The site on the target, a Spo0E family aspartyl-phosphate phosphatase from Bacillaceae, posed a problem of mixed chemistry. Its helical surface set a nonpolar patch of methionine, isoleucines and tyrosines beside a polar stretch rich in aspartate and asparagine. The binder, a nanobody, had to cover the first while offering partners to the charges and amides of the second.

Target sequence: MTTGTSLEIQIEQLRKKMYHAYENNESYDHIIKISQKLDDLLNKLDNLKKTHKLNEKSGGRLYR

Starting nanobody: EVQLVESGGGVVQPGGSLRLSCAASGFPLPLRAHYWYRQAAGIERELIASILVDDLILYVDSVKGRFTISRDNSENTMYLQMNSLRAEDTGLYYCAKYERYYDDSLGGWVSKIYWGQGTLVTVSS

Folding the sequences together gives this model.
Amino acid sequence: MTTGTSLEIQIEQLRKKMYHAYENNESYDHIIKISQKLDDLLNKLDNLKKTHKLNEKSGGRLYR
Amino acid sequence: EVQLVESGGGVVQPGGSLRLSCAASGFPLPLRAHYWYRQAAGIERELIASILVDDLILYVDSVKGRFTISRDNSENTMYLQMNSLRAEDTGLYYCAKYERYYDDSLGGWVSKIYWGQGTLVTVSS
Repeated sequence: MTTGTSLEIQIEQLRKKMYHAYENNESYDHIIKISQKLDDLLNKLDNLKKTHKLNEKSGGRLYR
Repeated sequence: EVQLVESGGGVVQPGGSLRLSCAASGFPLPLRAHYWYRQAAGIERELIASILVDDLILYVDSVKGRFTISRDNSENTMYLQMNSLRAEDTGLYYCAKYERYYDDSLGGWVSKIYWGQGTLVTVSS
């Protein structure tokens, strides 16, 4: 399954950035902004996977 | 419809404890990050605790060691256990969920924050 592979790489890079900021006691505002962006990308990935699964099933309906 | 419903507020004496709940419903995607804010009279809402992606937890200094955030994924419910309460903890407590997503048709990020109605906590002797 190759759906979202480039997005998955971006997510992992951002996750590492969030952990780095947390470990280095960066401001809460900065850590939270990184986490919010990570949440946005995770939601995008989930939505992309749902569309991919629907397109792979014969006779499937697009949802959302 | 999307809802966040806080509960568990009340009147307690200094040193007392309360457990707040935030029940989420109607969200199209799982909630990964949850936030607790509070608002004292005449002051803007302040973030006090967060449970972020991968269960990374942040507290502001004024509540560290006294408040504990947690969640029950099976019931879509987040909790805030508040111990050793002080008069300065008095206020309206809100849970929040913040979502941002990129809209390809607009070429930009679209943001939405969801708030509950608030639950009142009064710490008074």

All structures and binding outcomes here were computed, and none was measured. Residues are numbered sequentially along each chain, without an antibody numbering scheme.

In the starting model, the binder's CDR2 loop lay across the nonpolar patch, while CDR1 and CDR3 reached the polar stretch around the target's Asp39, Asp40 and Asn43.

## Round 1: Pro28Phe

Relative to the running best, then the starting design, Pro28Phe was predicted to bind worse. The CDR1 proline had only grazed the target's Lys50, and the variant could not be placed reliably. So slight a contact did not explain the loss, though proline's rigid ring may have helped shape the loop. Pro28 was kept.

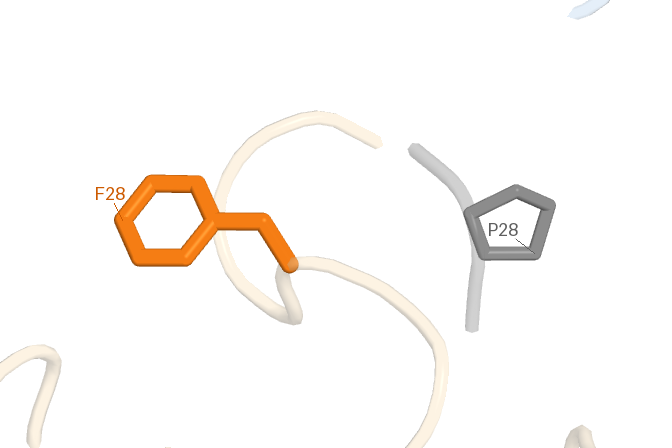
Pro28Phe laid onto the earlier design's pose, with the old side chain gray and the new one orange; target residues, blue in the close-ups, are too distant to appear here. The close-ups each come from a single predicted structure, whose polar contacts are dashed; the text counts only contacts that most of the models share.

## Round 2: Arg32Pro

After Arg32Pro, the modelled interface was less stable. Arg32, in CDR1, had formed salt bridges with the target's Asp39 and Asp46, hydrogen-bonded to Asn43 and rested against Leu42. The variant yielded no dependable pose. Proline has neither the charge nor the reach for those polar contacts, which probably accounted for the loss, and it was dropped.

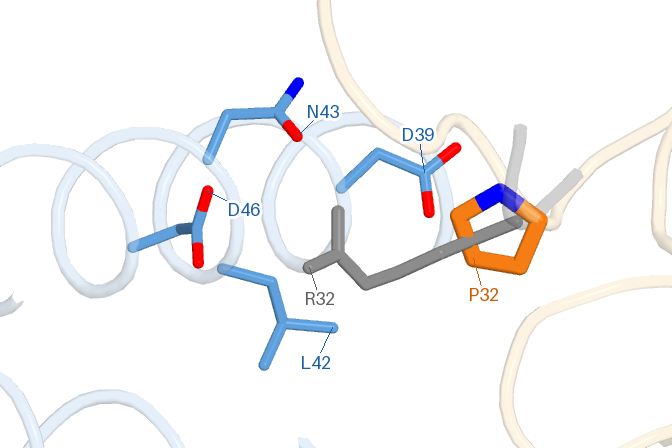
Arg32Pro with the target's Asp39, Leu42, Asn43 and Asp46.

## Round 3: Arg32Tyr

Arg32Tyr seemed to hurt predicted binding severely. Again no trustworthy pose emerged. Tyrosine is large and can donate a hydrogen bond, but its neutral, rigid ring cannot form salt bridges with the target's aspartates. Taken with proline, it suggested that this position needed a positive charge on a flexible chain. Arg32 stayed.

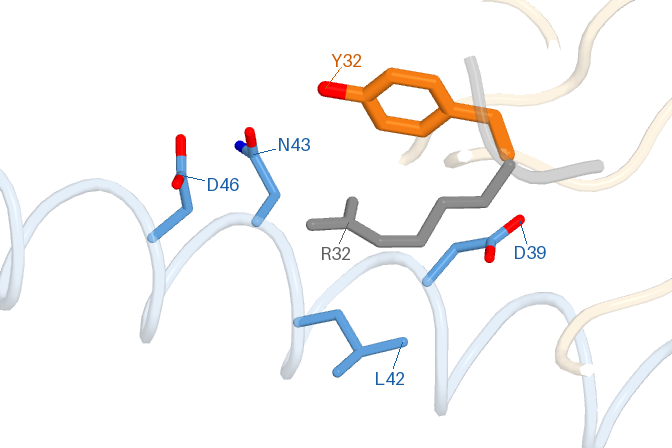
Arg32Tyr beside target residues Asp39, Leu42, Asn43 and Asp46.

## Round 4: Leu52Thr

Leu52Thr appeared detrimental to computed binding. This CDR2 leucine had lain against the target's Ser35, at the edge of the nonpolar patch, and the variant's placement was uncertain. Threonine is shorter, more polar and branched close to the backbone, so it may have filled that space less well. Leucine was retained.

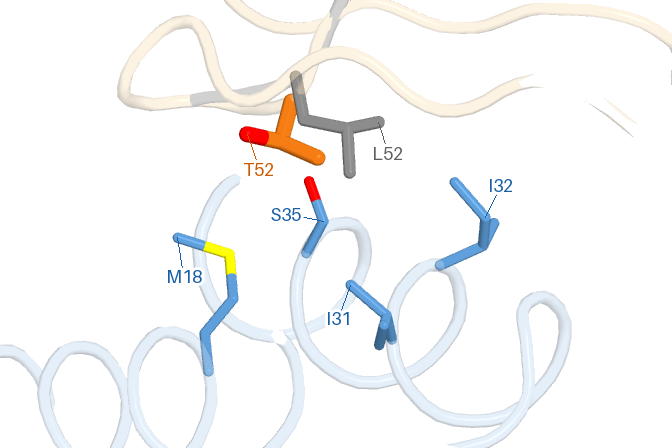
Leu52Thr with the target's Met18, Ile31, Ile32 and Ser35.

## Round 5: Leu56Ala

The Leu56Ala variant was expected to bind less strongly. In CDR2, Leu56 had covered the target's Met18 and Tyr22, whose thioether and aromatic ring suit a greasy partner. No reliable complex was obtained with alanine, whose single methyl group presumably could not span them. The running best was unchanged.

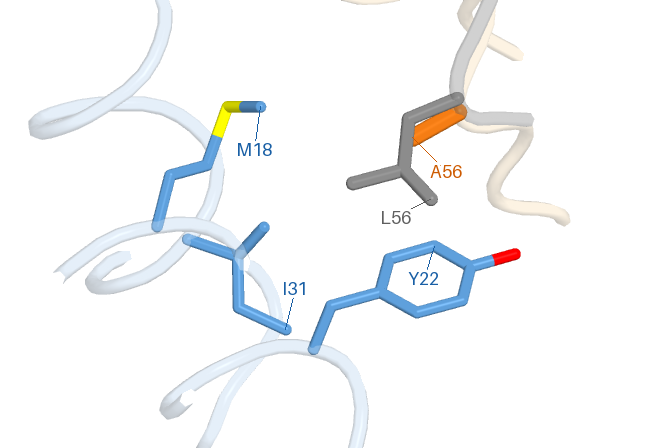
Leu56Ala near the target's Met18, Tyr22 and Ile31.

## Round 6: Arg100Lys

Compared with the running best, Arg100Lys was predicted to bind about the same. Arg100, in CDR3, had made a salt bridge with the target's Asp40. Lysine still touched Asp40 but made no bridge, and the one between binder Lys97 and target Asp39 also disappeared. Those charge pairs apparently contributed little overall. Lysine was not adopted.

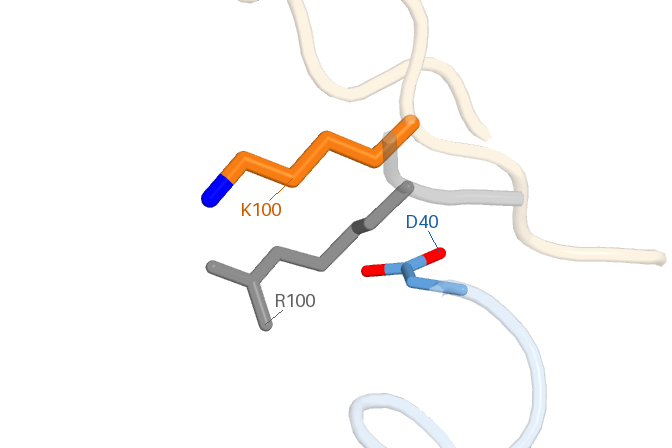
Arg100Lys beside the target's Asp40.

## Round 7: Arg100Ser

The computed interface after Arg100Ser was more stable. Serine replaced the salt bridge with hydrogen bonds to the target's Asp40 and Asn43, and the binder's Trp109 gained contact with target Asn43 and Asn47. Meanwhile binder Leu29 left Asn43, and binder Lys97 lost its bridge to target Asp39.

A short side chain plausibly let CDR3 settle against the helix in a way that long arginine and lysine did not. This variant became the running best.

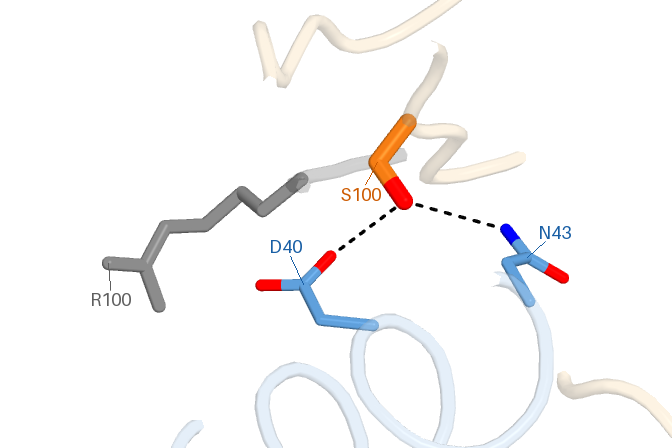
Arg100Ser with the target's Asp40 and Asn43.

## Round 8: Leu56Ser

Leu56Ser seemed to do great harm to predicted binding. In the running best, the leucine touched the target's Met18, Tyr19 and Tyr22; with serine, no pose could be trusted. Like alanine, serine removed most of the nonpolar bulk, and it added a hydroxyl that is costly to bury without a partner. Both results pointed to a need for a sizeable hydrophobic residue, and Leu56 remained.

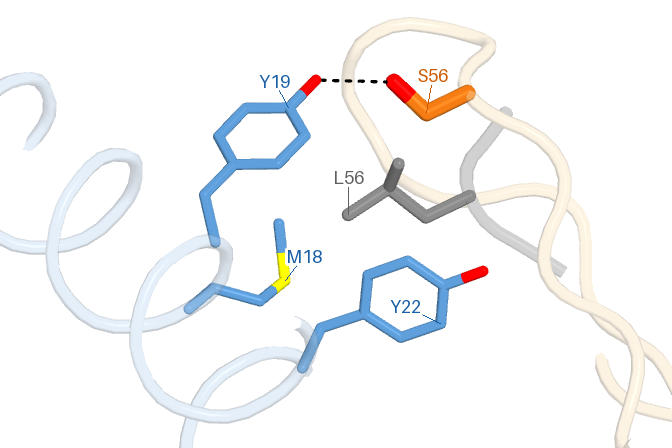
Leu56Ser with target residues Met18, Tyr19 and Tyr22.

## Round 9: Leu29Ser

Leu29Ser appeared beneficial to modelled binding. By this stage the CDR1 leucine had no consistent contact with the target, and serine only brushed the target's Asn43. Farther off, binder Val53 gained contact with target Met18. The local contacts explained little, although removing an unused hydrophobic side chain may have eased the loop's fit. Ser29 was carried forward with Ser100.

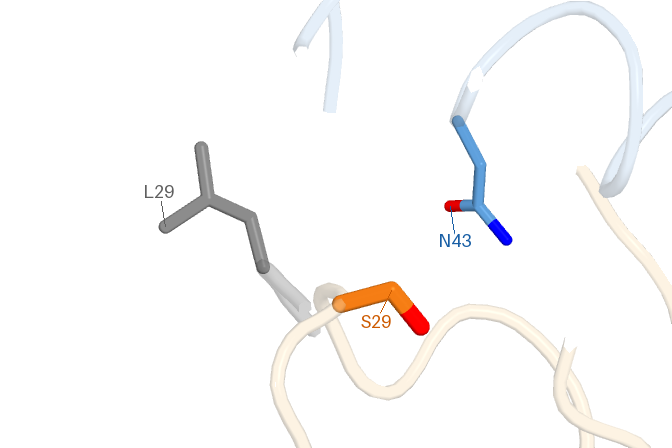
Leu29Ser near the target's Asn43, with the old binder laid onto the new pose.

## Round 10: Ser50Tyr

The Ser50Tyr variant was predicted to bind less strongly. Ser50, in CDR2, had scarcely reached the target's Ile32. Tyrosine pressed against that residue, as the binder's Leu52 now did too, but framework Val60 lost contact with the target's Tyr28. The ring may have crowded the interface and shifted its neighbours, so that added contact did not mean a better fit. Ser50 was kept.

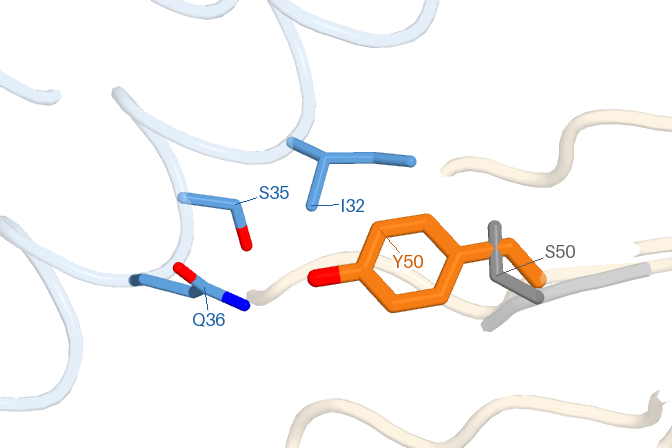
Ser50Tyr with the target's Ile32, Ser35 and Gln36.

## Round 11: Ala33Ile

Relative to the running best, Ala33Ile was expected to bind better. The CDR1 alanine had made only glancing contact with the target's Ser35, whereas isoleucine nestled against Ser35, Gln36 and Asp39. Binder Leu52 also reached target Ile32, while binder Arg32 gave up its salt bridge to target Asp46.

Even polar residues offer carbon atoms to pack against, and isoleucine probably filled a gap over them that alanine had left open. Ile33 joined Ser29 and Ser100 in the running best.

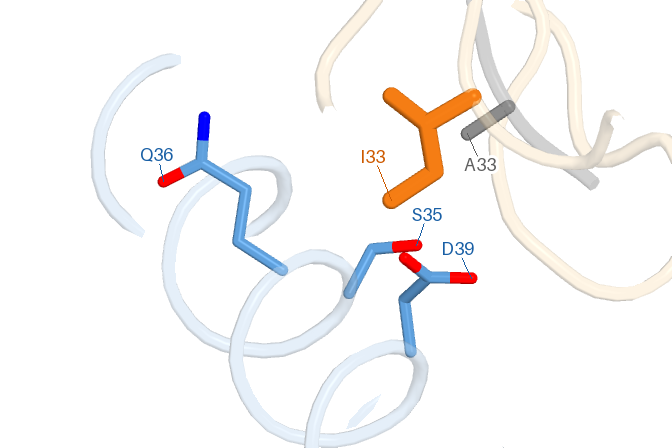
Ala33Ile with the target's Ser35, Gln36 and Asp39.

## Round 12: Tyr59Trp

With Tyr59Trp, the modelled interface was about as stable as before. This CDR2 position hydrogen-bonded to the target's Tyr28 through its backbone, and tryptophan preserved that bond. The larger ring added no contact and was not carried forward.

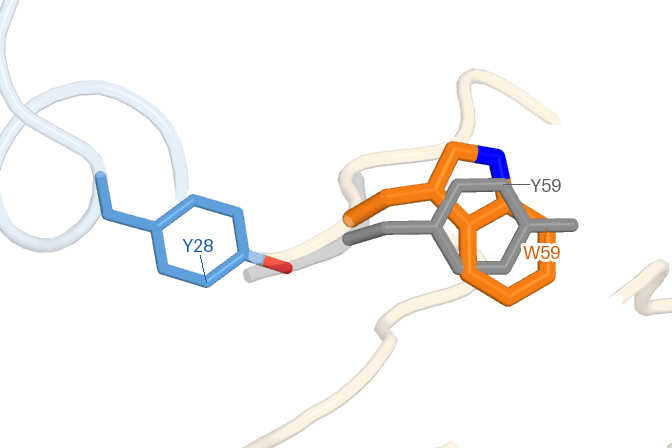
Tyr59Trp beside the target's Tyr28.

## Round 13: Trp109His

Trp109His seemed not to matter for predicted binding. The CDR3 tryptophan had lain across the target's Asn43, Lys44 and Asn47, whereas histidine touched and hydrogen-bonded to Asp40.

Other contacts shifted too. Binder Arg32 regained its bridge to target Asp46, and binder Tyr102 met target Lys44. The binder's Ser100 leaned on Asp40 but lost a hydrogen bond to Asn43, and its Tyr98 stopped packing against Asp40. Gains and losses plausibly cancelled, and Trp109 stayed.

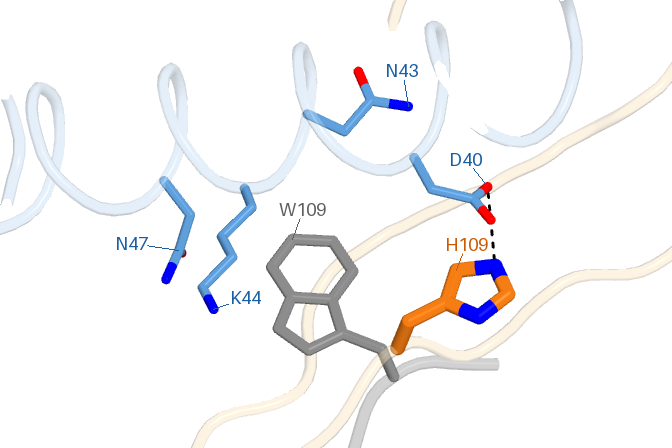
Trp109His with target residues Asp40, Asn43, Lys44 and Asn47.

## Round 14: Asp54Glu

Asp54Glu appeared inconsequential for computed binding. Either acid at this CDR2 position formed a salt bridge with the target's Arg15 and a hydrogen bond with Tyr19. Glutamate rested on Arg15 where aspartate had rested on Tyr19, and binder Val53 lost contact with target Met18. The shared carboxylate seemed to count for more than chain length. Asp54 was retained.

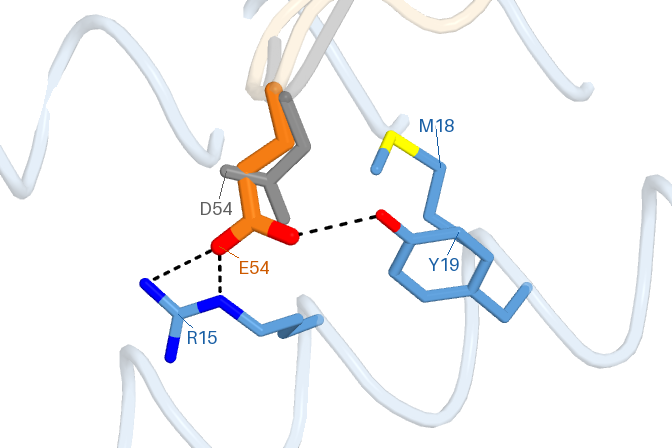
Asp54Glu with the target's Arg15, Met18 and Tyr19.

## Round 15: Tyr59Phe

The Tyr59Phe variant was predicted to bind about as strongly as the running best. Removing the hydroxyl left the backbone hydrogen bond to the target's Tyr28 intact, suggesting that the hydroxyl did little at the interface. Tyrosine stayed in place.

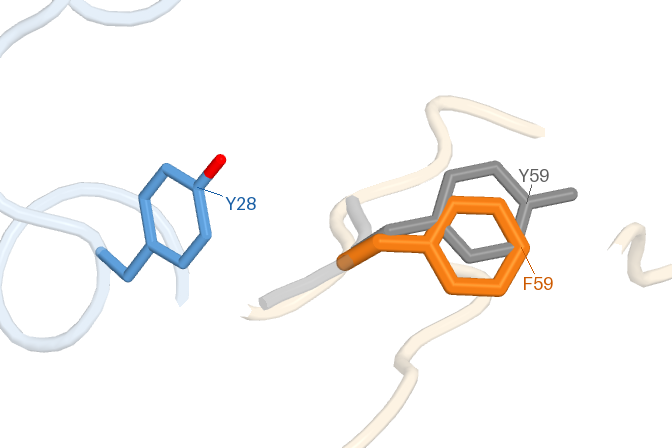
Tyr59Phe near the target's Tyr28.

## Round 16: Ser100Val

Against the running best, Ser100Val was expected to bind about equally well. Valine exchanged serine's hydrogen bonds to the target's Asp40 and Asn43 for packing against both and against Asp39. Binder Arg32 recovered its bridge to target Asp46 but lost its bond to Asn43, and binder Val53 reached target Leu42.

Across the four residues seen here, compact size explained the outcomes more plausibly than hydrogen bonding did. Ser100 was kept.

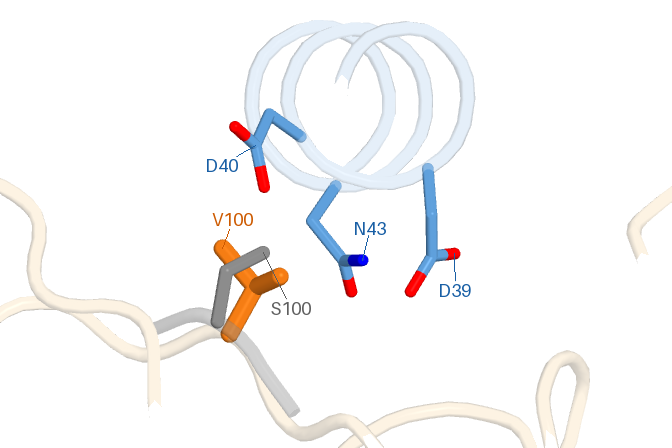
Ser100Val with the target's Asp39, Asp40 and Asn43.

## Round 17: Ser29Gly

After Ser29Gly, the predicted stability of the interface was essentially unchanged. Serine's faint touch on the target's Asn43 vanished, and glycine made no lasting contact. This supported the inference that the earlier gain came from removing leucine more than from adding a hydroxyl. Ser29 remained.

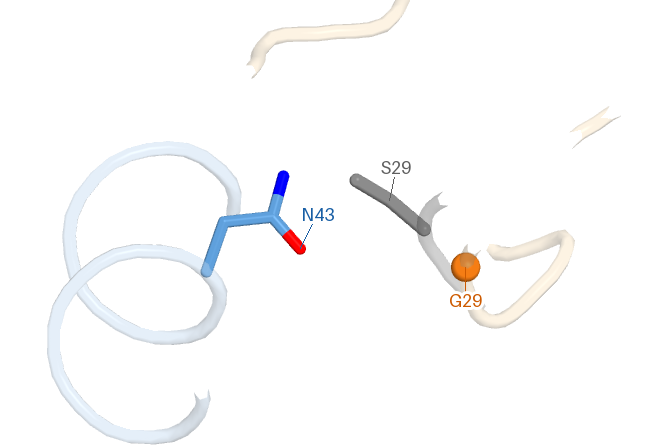
Ser29Gly near the target's Asn43.

## Round 18: Tyr59Glu

Tyr59Glu seemed to make little difference to modelled binding. The backbone bond to the target's Tyr28 survived the exchange of a ring for an acid, and binder Arg32 again bridged to target Asp46. As with tryptophan and phenylalanine, the main chain appeared to do the work. Glutamate was not adopted.

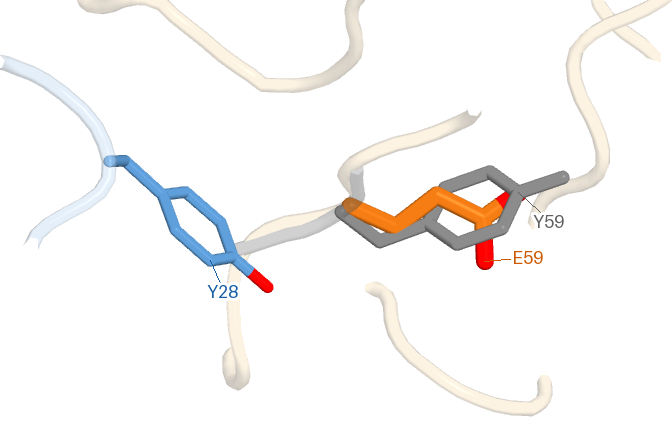
Tyr59Glu with the target's Tyr28.

## The overall best design

The best design was Leu29Ser+Ala33Ile+Arg100Ser. It was predicted to bind far better than the starting nanobody, and its interface was modelled with confidence.

Final sequence: EVQLVESGGGVVQPGGSLRLSCAASGFPSPLRIHYWYRQAAGIERELIASILVDDLILYVDSVKGRFTISRDNSENTMYLQMNSLRAEDTGLYYCAKYESYYDDSLGGWVSKIYWGQGTLVTVSS

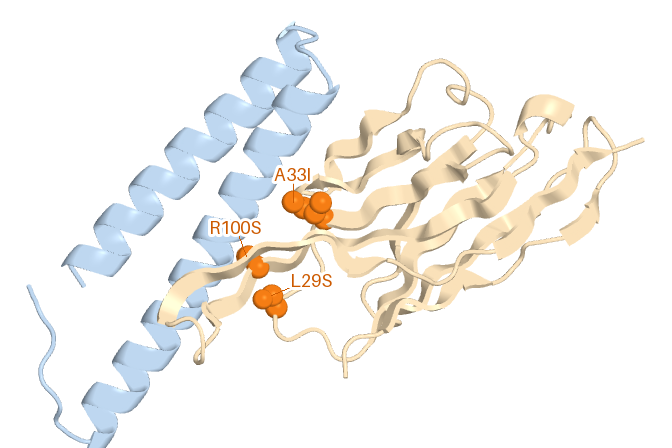
The whole final complex, with the target pale blue, the binder pale orange and the side chains of Leu29Ser+Ala33Ile+Arg100Ser as orange spheres.

## What the predictions favored

Over the target's nonpolar patch, the predictions favored substantial hydrophobic side chains in CDR2: Leu56 against target Met18 and Tyr22, and Leu52 against target Ile31, Ile32 and Ser35. The binder's Tyr35, Val53 and Leu58 added to this cover, though they were never varied. At the patch's edge, either acid at binder position 54 paired with target Arg15.

Along the polar stretch, the models preferred arginine at binder position 32, facing target Asp39, with isoleucine filling the space at 33. Position 100 suited a compact residue, serine or valine, near target Asp40 and Asn43, and position 29 suited serine or glycine. The binder's Tyr98, also untested, lay over target Gln36, Asp39 and Asp40. Binder position 109 accepted tryptophan or histidine, and position 59, which bonded through its backbone, tolerated every side chain tried.

The predictions argued against replacing the binder's Arg32 with proline or tyrosine, shrinking Leu52 or Leu56, keeping leucine at 29, or introducing phenylalanine at 28 or tyrosine at 50. They also favored positive charge only selectively on this acidic surface: arginine was the best residue tried at 32, while at 100 a short neutral side chain was preferred.